The target is a bacterial toxin of the RelE/ParE family, from a type II toxin-antitoxin system.

Target sequence: MAEVIWTEPALNDLDAIADYIAIEDPEAAARLVERVFRHGEQLESNPRSGSRPSELSGSRYRQIVEPPCRVFYRYDGKNVPILHLMRSERLLMPGRLRQRHRKRV

Starting minibinder sequence: NPFVDAFVQNGASDLSVADRLRLKAQFFASFRENRGKSKEEQLRAARRVLEENYKRAGLPVTEQAERGLRELLELQ

Predicted complex (target, then binder):
């Protein structure tokens, strides 16, 4: 089984998204946080289950989609660092995952 | 809500960052659901949230966390 590692930047991303939703719907924000953590836990057994982001075709980065979030990670054969979250309608900025991964490795 | 943030960071400091994020989100949902109810009802609901998160973490609810929760509800 792989070890899922929630990076601090990824936790900050989730916190900001949840805060935005909570302005109008705190229960939806709480349910999103729980769904995101639960889906992330599934990567312990299935680290390759995430799809490849279309913005980074050919890269080793993967995503899981938990609407309205995209959750980005990489699997190095032992660990699953979760690197970034963003709202689904946004484009992944070039270099974001490399920067966050480099700081972890 | 800066008061919830302060409680989560200071009163529940024995929880991991991930568990504090869960707790914060569930507190907001509890406060919204119980708006307009008595303070006793609000405290009971918020305490249930606190206890559930500490149980998930495998930790006992501390006196610091219980005191912080009571103070948080006085500010709401």
């Amino acid at each position: 089984m792989a070890e899922v590692i929630w990076t601090e930047p990824a936790l900050n991303d989730l916190d900001a998204i949840a805060d935005y939703i909570a302005i109008e719907d705190p229960e939806a924000a709480a349910r999103l946080v729980e769904r995101v953590f639960r889906h992330g836990e599934q990567l312990e057994s299935n680290p390759r289950s995430g799809s490849r982001p279309s913005e980074l075709s050919g890269s080793r980065y993967r995503q899981i989609v938990e609407p309205p979030c995209r959750v980005f990670y990489r699997y190095d054969g032992k660990n699953v660092p979760i690197l970034h979250l963003m709202r689904s309608e946004r484009l992944l900025m070039p270099g974001r995952l490399r920067q966050r991964h480099r700081k972890r490795v | 809500n800066p008061f919830v943030d302060a409680f989560v960071q200071n009163g529940a400091s024995d929880l991991s960052v991930a568990d504090r994020l869960r707790l914060k989100a569930q507190f907001f949902a509890s406060f919204r659901e119980n708006r307009g109810k008595s303070k006793e009802e609000q405290l009971r609901a918020a305490r249930r949230v606190l206890e559930e998160n500490y149980k998930r973490a495998g930790l006992p609810v501390t006196e610091q966390a219980e005191r912080g929760l009571r103070e948080l509800l006085e500010l709401q």

All structures and effects on binding described here come from computational modelling and scoring, not from experiments.

## Step 1: L21G and A29K

Both mutations fell in the binder's second helix, where Leu21 rested against target Leu14, Asp15 and Val33, and Ala29 against target Glu27. The variant scored below the starting design and could not be placed reliably on the target. Glycine probably removed hydrophobic contact and loosened the helix, though Lys29 may have contributed.

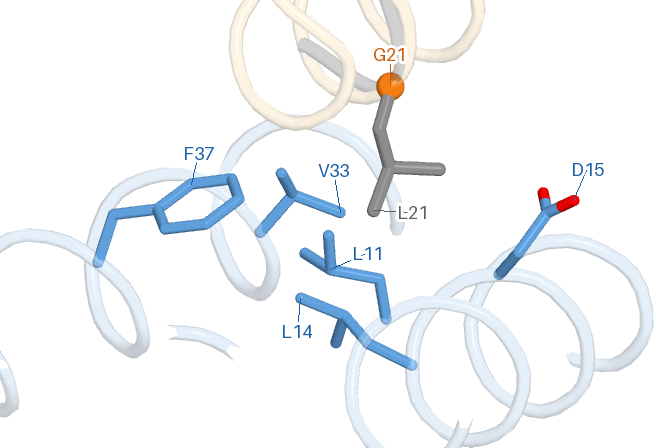
L21G laid onto the earlier design's pose, with the old side chain gray, the new residue orange, and target residues including Leu14, Asp15 and Val33 blue. The close-ups each come from a single predicted structure, whose polar contacts are dashed; only those that persist from model to model count as bonds in the text.

## Step 2: R22D

Binder Arg22 formed salt bridges with target Glu34 and Glu41 and lay against Phe37. With aspartate there, the design was predicted to bind worse. No dependable binding mode emerged, plausibly because a negative charge now faced two glutamates.

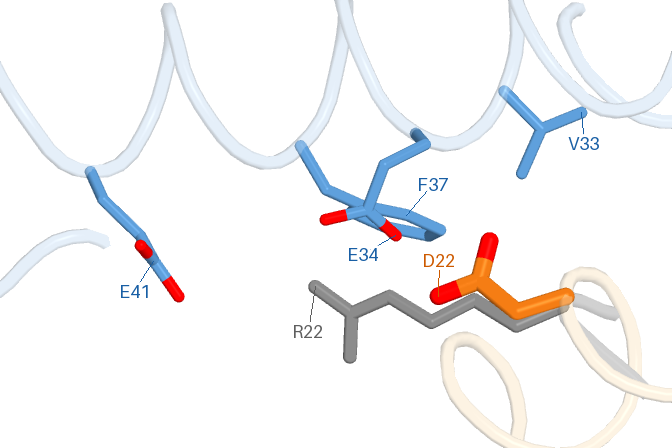
R22D laid onto the earlier pose, beside target Glu34, Phe37 and Glu41.

## Step 3: Q26D

Gln26, also in the binder's second helix, only grazed target Ala30. The aspartate variant was inferior by the score, and its placement was uncertain. So light a contact hardly explains this; aspartate may have weakened the helix or been repelled by the acidic target surface.

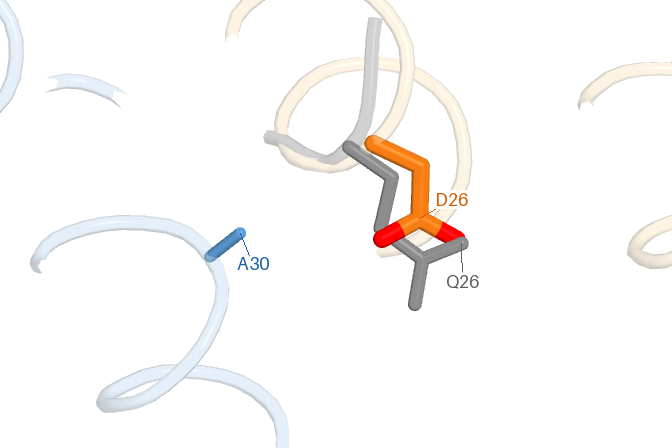
Q26D beside target Ala30.

## Step 4: F3P

Phe3, in the binder's first helix, had no consistent contact with the target. Proline left the score essentially unchanged and did not engage the target either. The starting design remained the current lead.

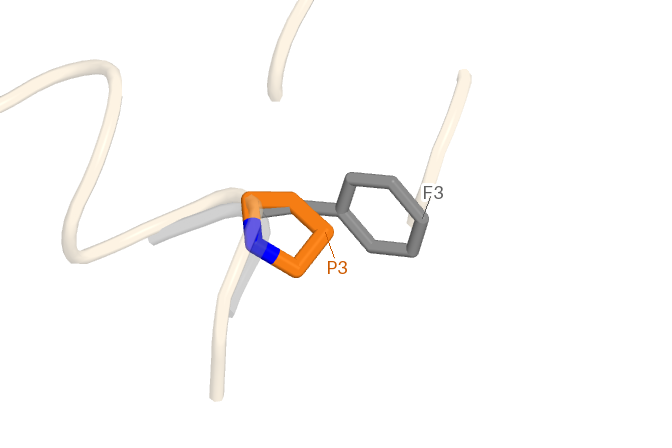
F3P, with no target residue near enough to show.

## Step 5: L21K and F28Y

Binder Leu21 lay against target Leu14, Asp15 and Val33, while binder Phe28 brushed Asp19, Ala22 and Pro26. The double mutant was predicted to bind more weakly, and no trustworthy complex was obtained. Burying a charge among hydrophobic residues is a likely cause, although the tyrosine's effect was not separated.

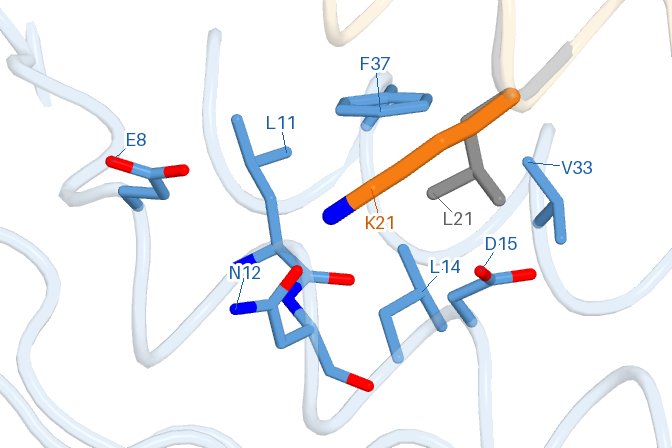
L21K laid onto the earlier pose, among target residues including Leu11, Leu14, Asp15 and Val33.

## Step 6: A18K

Ala18, in the binder's second helix, touched only target Phe37. The lysine variant scored far above the starting design and became the current lead. Lys18 reached target Trp6 and Leu11 as well as Phe37, and binder Leu21 also gained contact with Leu11. Lysine's long hydrocarbon stem probably covered a hydrophobic patch that alanine could not span, leaving its charged tip near target Glu41.

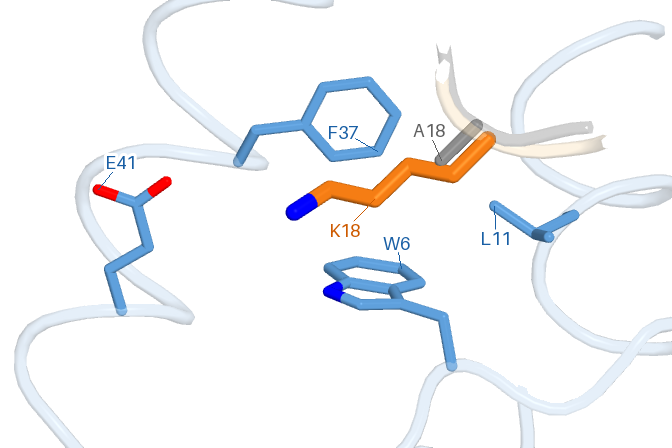
A18K with target Trp6, Leu11, Phe37 and Glu41.

## Step 7: F3P and V17A

Binder Phe3 made no lasting target contact, whereas Val17, in the second helix, leaned on target Leu11. The pair was predicted to bind better, and both mutations were carried forward. Pro3 stayed off the interface, and Ala17 only skimmed target Glu8 and Leu11, which does not explain the gain. The neutral result of F3P alone points tentatively to V17A. In models of this new lead, binder Lys18 formed a salt bridge with target Glu41.

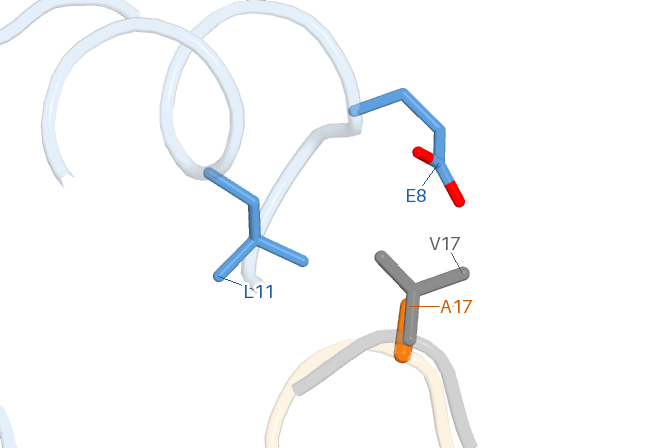
V17A with target Glu8 and Leu11.

## Step 8: K18I and R22L

Binder Lys18 covered target Trp6, Leu11 and Phe37 and paired with Glu41; binder Arg22 paired with Glu34 and touched Phe37. Replacing both put the variant far below the current lead. Ile18 kept Trp6 and Phe37, and Leu22 met Val33 and Glu34, but both salt bridges vanished. Hydrophobic contact alone apparently could not replace charge pairing.

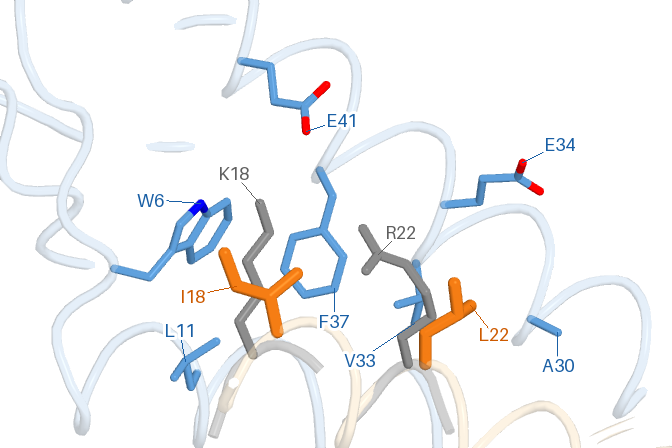
K18I and R22L with target residues including Trp6, Glu34, Phe37 and Glu41.

## Step 9: L21I and A29H

Binder Leu21 sat among target Leu11, Leu14, Asp15 and Val33, and binder Ala29 against Glu27. The variant scored about level with the current lead and was not kept. Ile21 retained all but Leu14, and His29 added target Pro26, while binder Arg32 lost its hydrogen bond to the backbone of target Glu24. Small gains and losses may have cancelled.

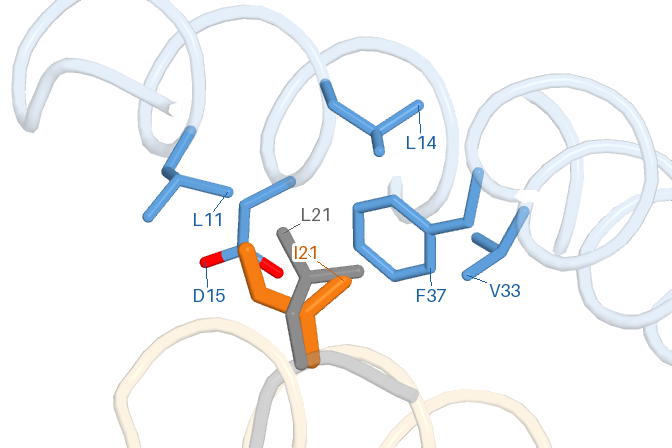
L21I with target Leu11, Leu14, Asp15, Val33 and Phe37.

## Step 10: R22Y and E33K

Binder Arg22 bridged to target Glu34, while binder Glu33 sat near the similarly charged target Glu27. Together the mutations were predicted to weaken binding. Tyr22 touched Glu34 and Phe37 without a salt bridge, and Lys33 scarcely reached Glu27. Losing the ion pair probably outweighed any relief from repulsion.

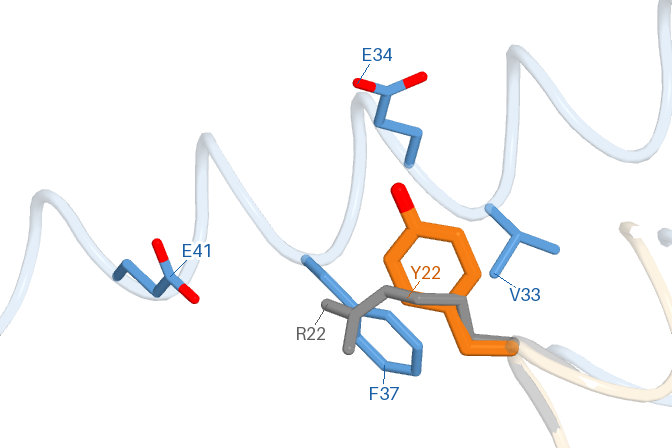
R22Y with target Val33, Glu34, Phe37 and Glu41.

## Step 11: L21F

This step changed only binder Leu21, nestled among target Leu11, Leu14, Asp15 and Val33. The variant was predicted to bind far worse, and its position on the target was unresolved. Since phenylalanine is also hydrophobic, shape was the likely problem: its rigid ring may not fit a site that suits leucine.

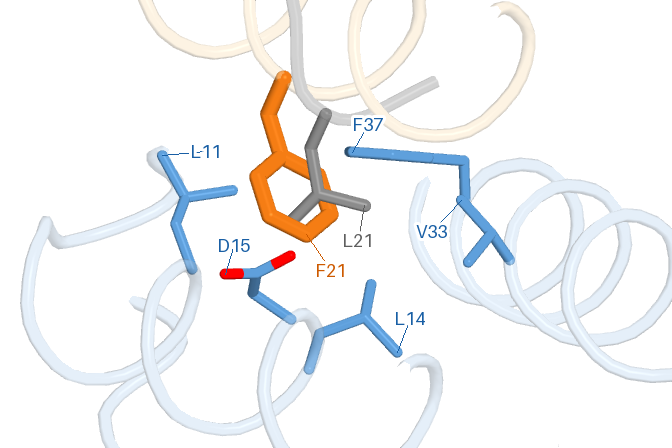
L21F with target Leu11, Leu14, Asp15, Val33 and Phe37.

## Step 12: R32W and E66W

Binder Arg32 lay on target Pro26 and hydrogen-bonded to the Glu24 backbone; Glu66, in the binder's fourth helix, had no regular target partner. Predicted binding hardly changed, and neither mutation was retained. Trp32 kept Pro26 without the hydrogen bond, suggesting that this bond was dispensable, and Trp66 remained outside the interface.

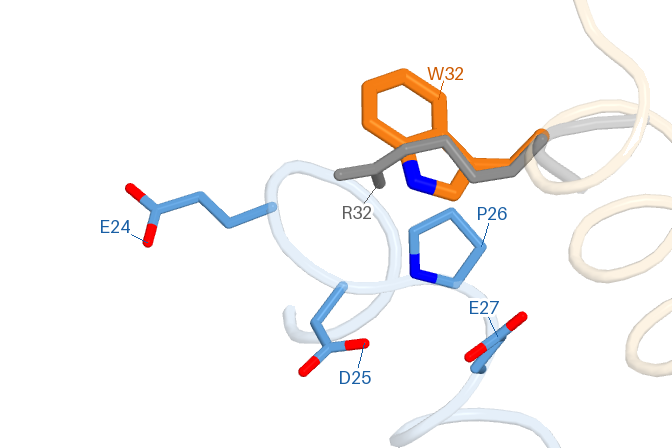
R32W with target Glu24, Asp25, Pro26 and Glu27.

## Step 13: A29L

Binder Ala29 rested against target Glu27. Leucine in its place was far inferior by the score. Leu29 added target Ala30, but binder Leu21 lost Val33 and binder Arg32 lost its hydrogen bond. The branched side chain may have shifted the helix, although these lost contacts alone need not explain so large a drop.

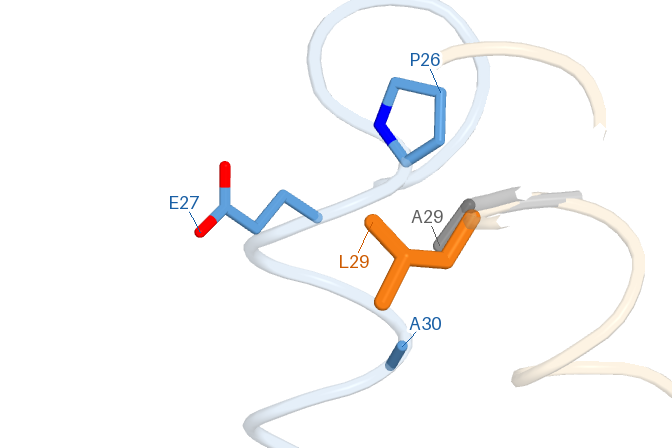
A29L with target Pro26, Glu27 and Ala30.

## Step 14: R22Y and Q26M

Binder Arg22 engaged target Glu34 and Phe37, and binder Gln26 lightly touched Ala30. This variant was predicted to bind far more weakly than the current lead. Tyr22 again kept both neighbours but gave up the salt bridge, and Met26 found no stable partner. The missing charge probably mattered, though neither tyrosine variant tested it alone.

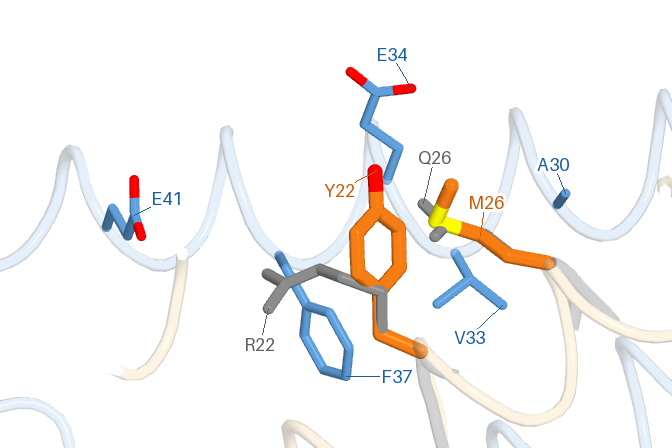
R22Y and Q26M with target residues including Ala30, Glu34 and Phe37.

## Step 15: A29Y

Binder Ala29, against target Glu27, was next replaced by tyrosine. The result scored below the current lead. Tyr29 touched both Pro26 and Glu27, while binder Leu21 exchanged target Leu11 and Val33 for Phe37, suggesting altered seating of the helix. Size alone cannot explain this position, since leucine fared worse; a flat ring reaching Pro26 may be easier to accommodate.

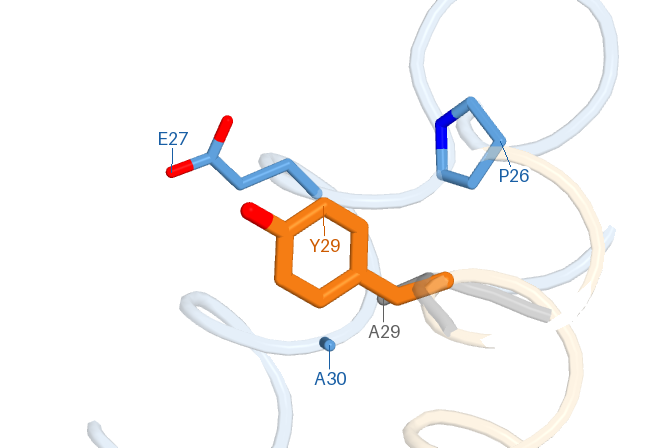
A29Y with target Pro26, Glu27 and Ala30.

## Step 16: F27L

Phe27 belonged to the binder's second helix but made no persistent target contact. The leucine variant was predicted to bind more tightly and became the current lead. Leu27 also stayed clear of the target, yet binder Phe28 settled onto target Ala22 and Pro26, and binder Ala29 gained Pro26. Meanwhile, binder Leu21 and Ala25 lost target Val33, and binder Arg32 lost its hydrogen bond. The benefit was presumably indirect, through repacking within the binder.

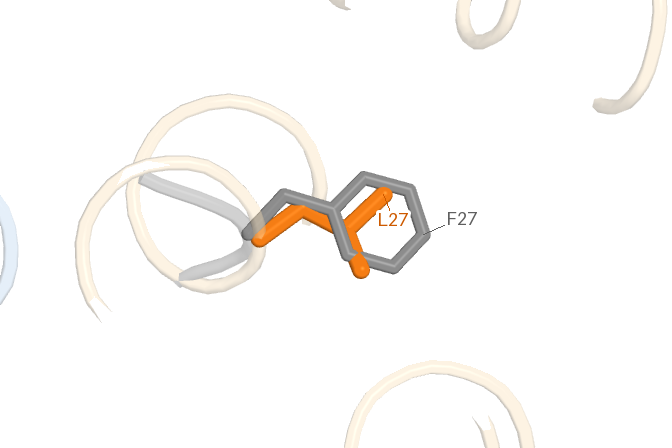
F27L, with no target residue close enough to draw.

## Step 17: F28V and R32F

Binder Phe28 now contacted target Ala22 and Pro26, and binder Arg32 also lay on Pro26. The double mutant was superior by the score, and both mutations were kept. Val28 only brushed Pro26, Phe32 rested on it, and binder Ala25 regained target Val33. Aromatic rings often stack well on proline, but either mutation could have supplied the gain, and tryptophan at position 32 had brought no evident benefit.

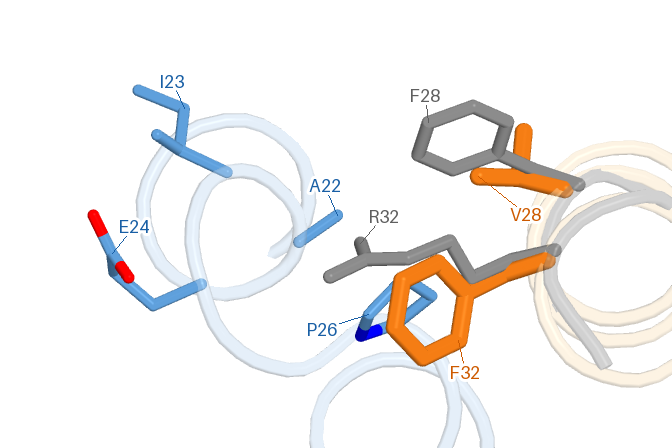
F28V and R32F with target Ala22, Ile23, Glu24 and Pro26.

## Step 18: A29T and F32I

Binder Ala29 touched target Pro26 and Glu27, and binder Phe32 covered Pro26. The variant scored far below the current lead. Thr29 kept only Glu27, while Ile32 still met Pro26. Both new residues are beta-branched and may have suited the helix or this surface poorly; their separate effects are unknown.

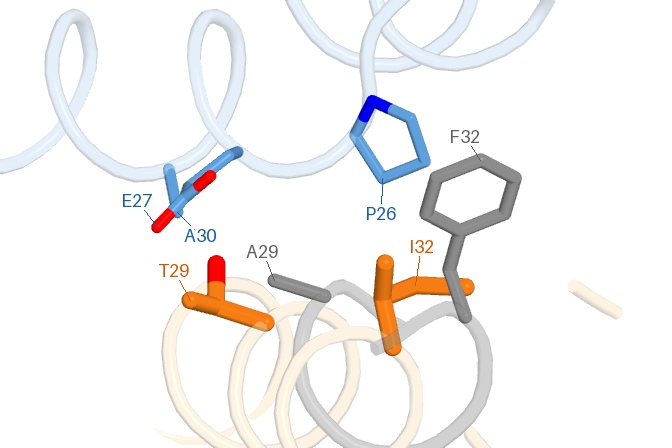
A29T and F32I with target Pro26, Glu27 and Ala30.

## The resulting design

The best design came from step 17 and carried F3P, V17A, A18K, F27L, F28V and R32F. It was predicted to bind far better than the start, in a confidently modelled complex.

Final sequence: NPPVDAFVQNGASDLSAKDRLRLKAQLVASFFENRGKSKEEQLRAARRVLEENYKRAGLPVTEQAERGLRELLELQ

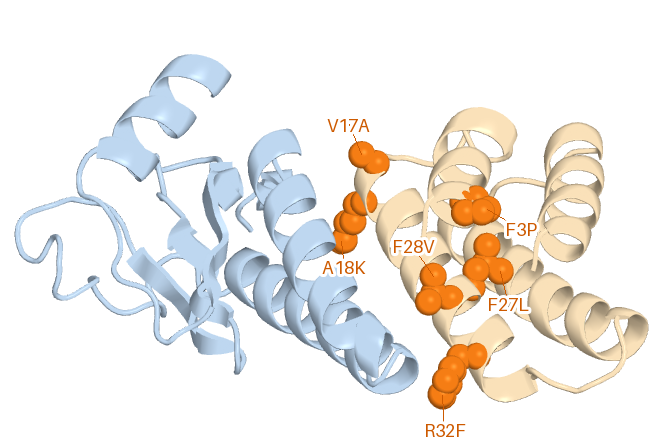
The final complex, with the target pale blue, the binder pale orange, and side chains that differ from the start as orange spheres.

The predictions favor an interface carried by the binder's second helix, with long, positively charged side chains around a hydrophobic centre. Binder Lys18 covers target Trp6, Leu11 and Phe37 while pairing with Glu41, and binder Arg22 pairs with Glu34. Binder Lys24, never varied, bridges to Asp15 and Asp19. At the centre, position 21 favors a leucine-sized aliphatic side chain, beside the small, also unvaried Ala25.

Near target Pro26, the favored binder combination is Ala29 and Phe32, with Val28 alongside and Leu27 away from the interface. The predictions argue against removing the positive charges at binder positions 18 and 22, and against aspartate at 26, phenylalanine at 21, and leucine or tyrosine at 29. Glycine or lysine at 21, and Thr29 with Ile32, also look best avoided, though that evidence comes only from paired mutations.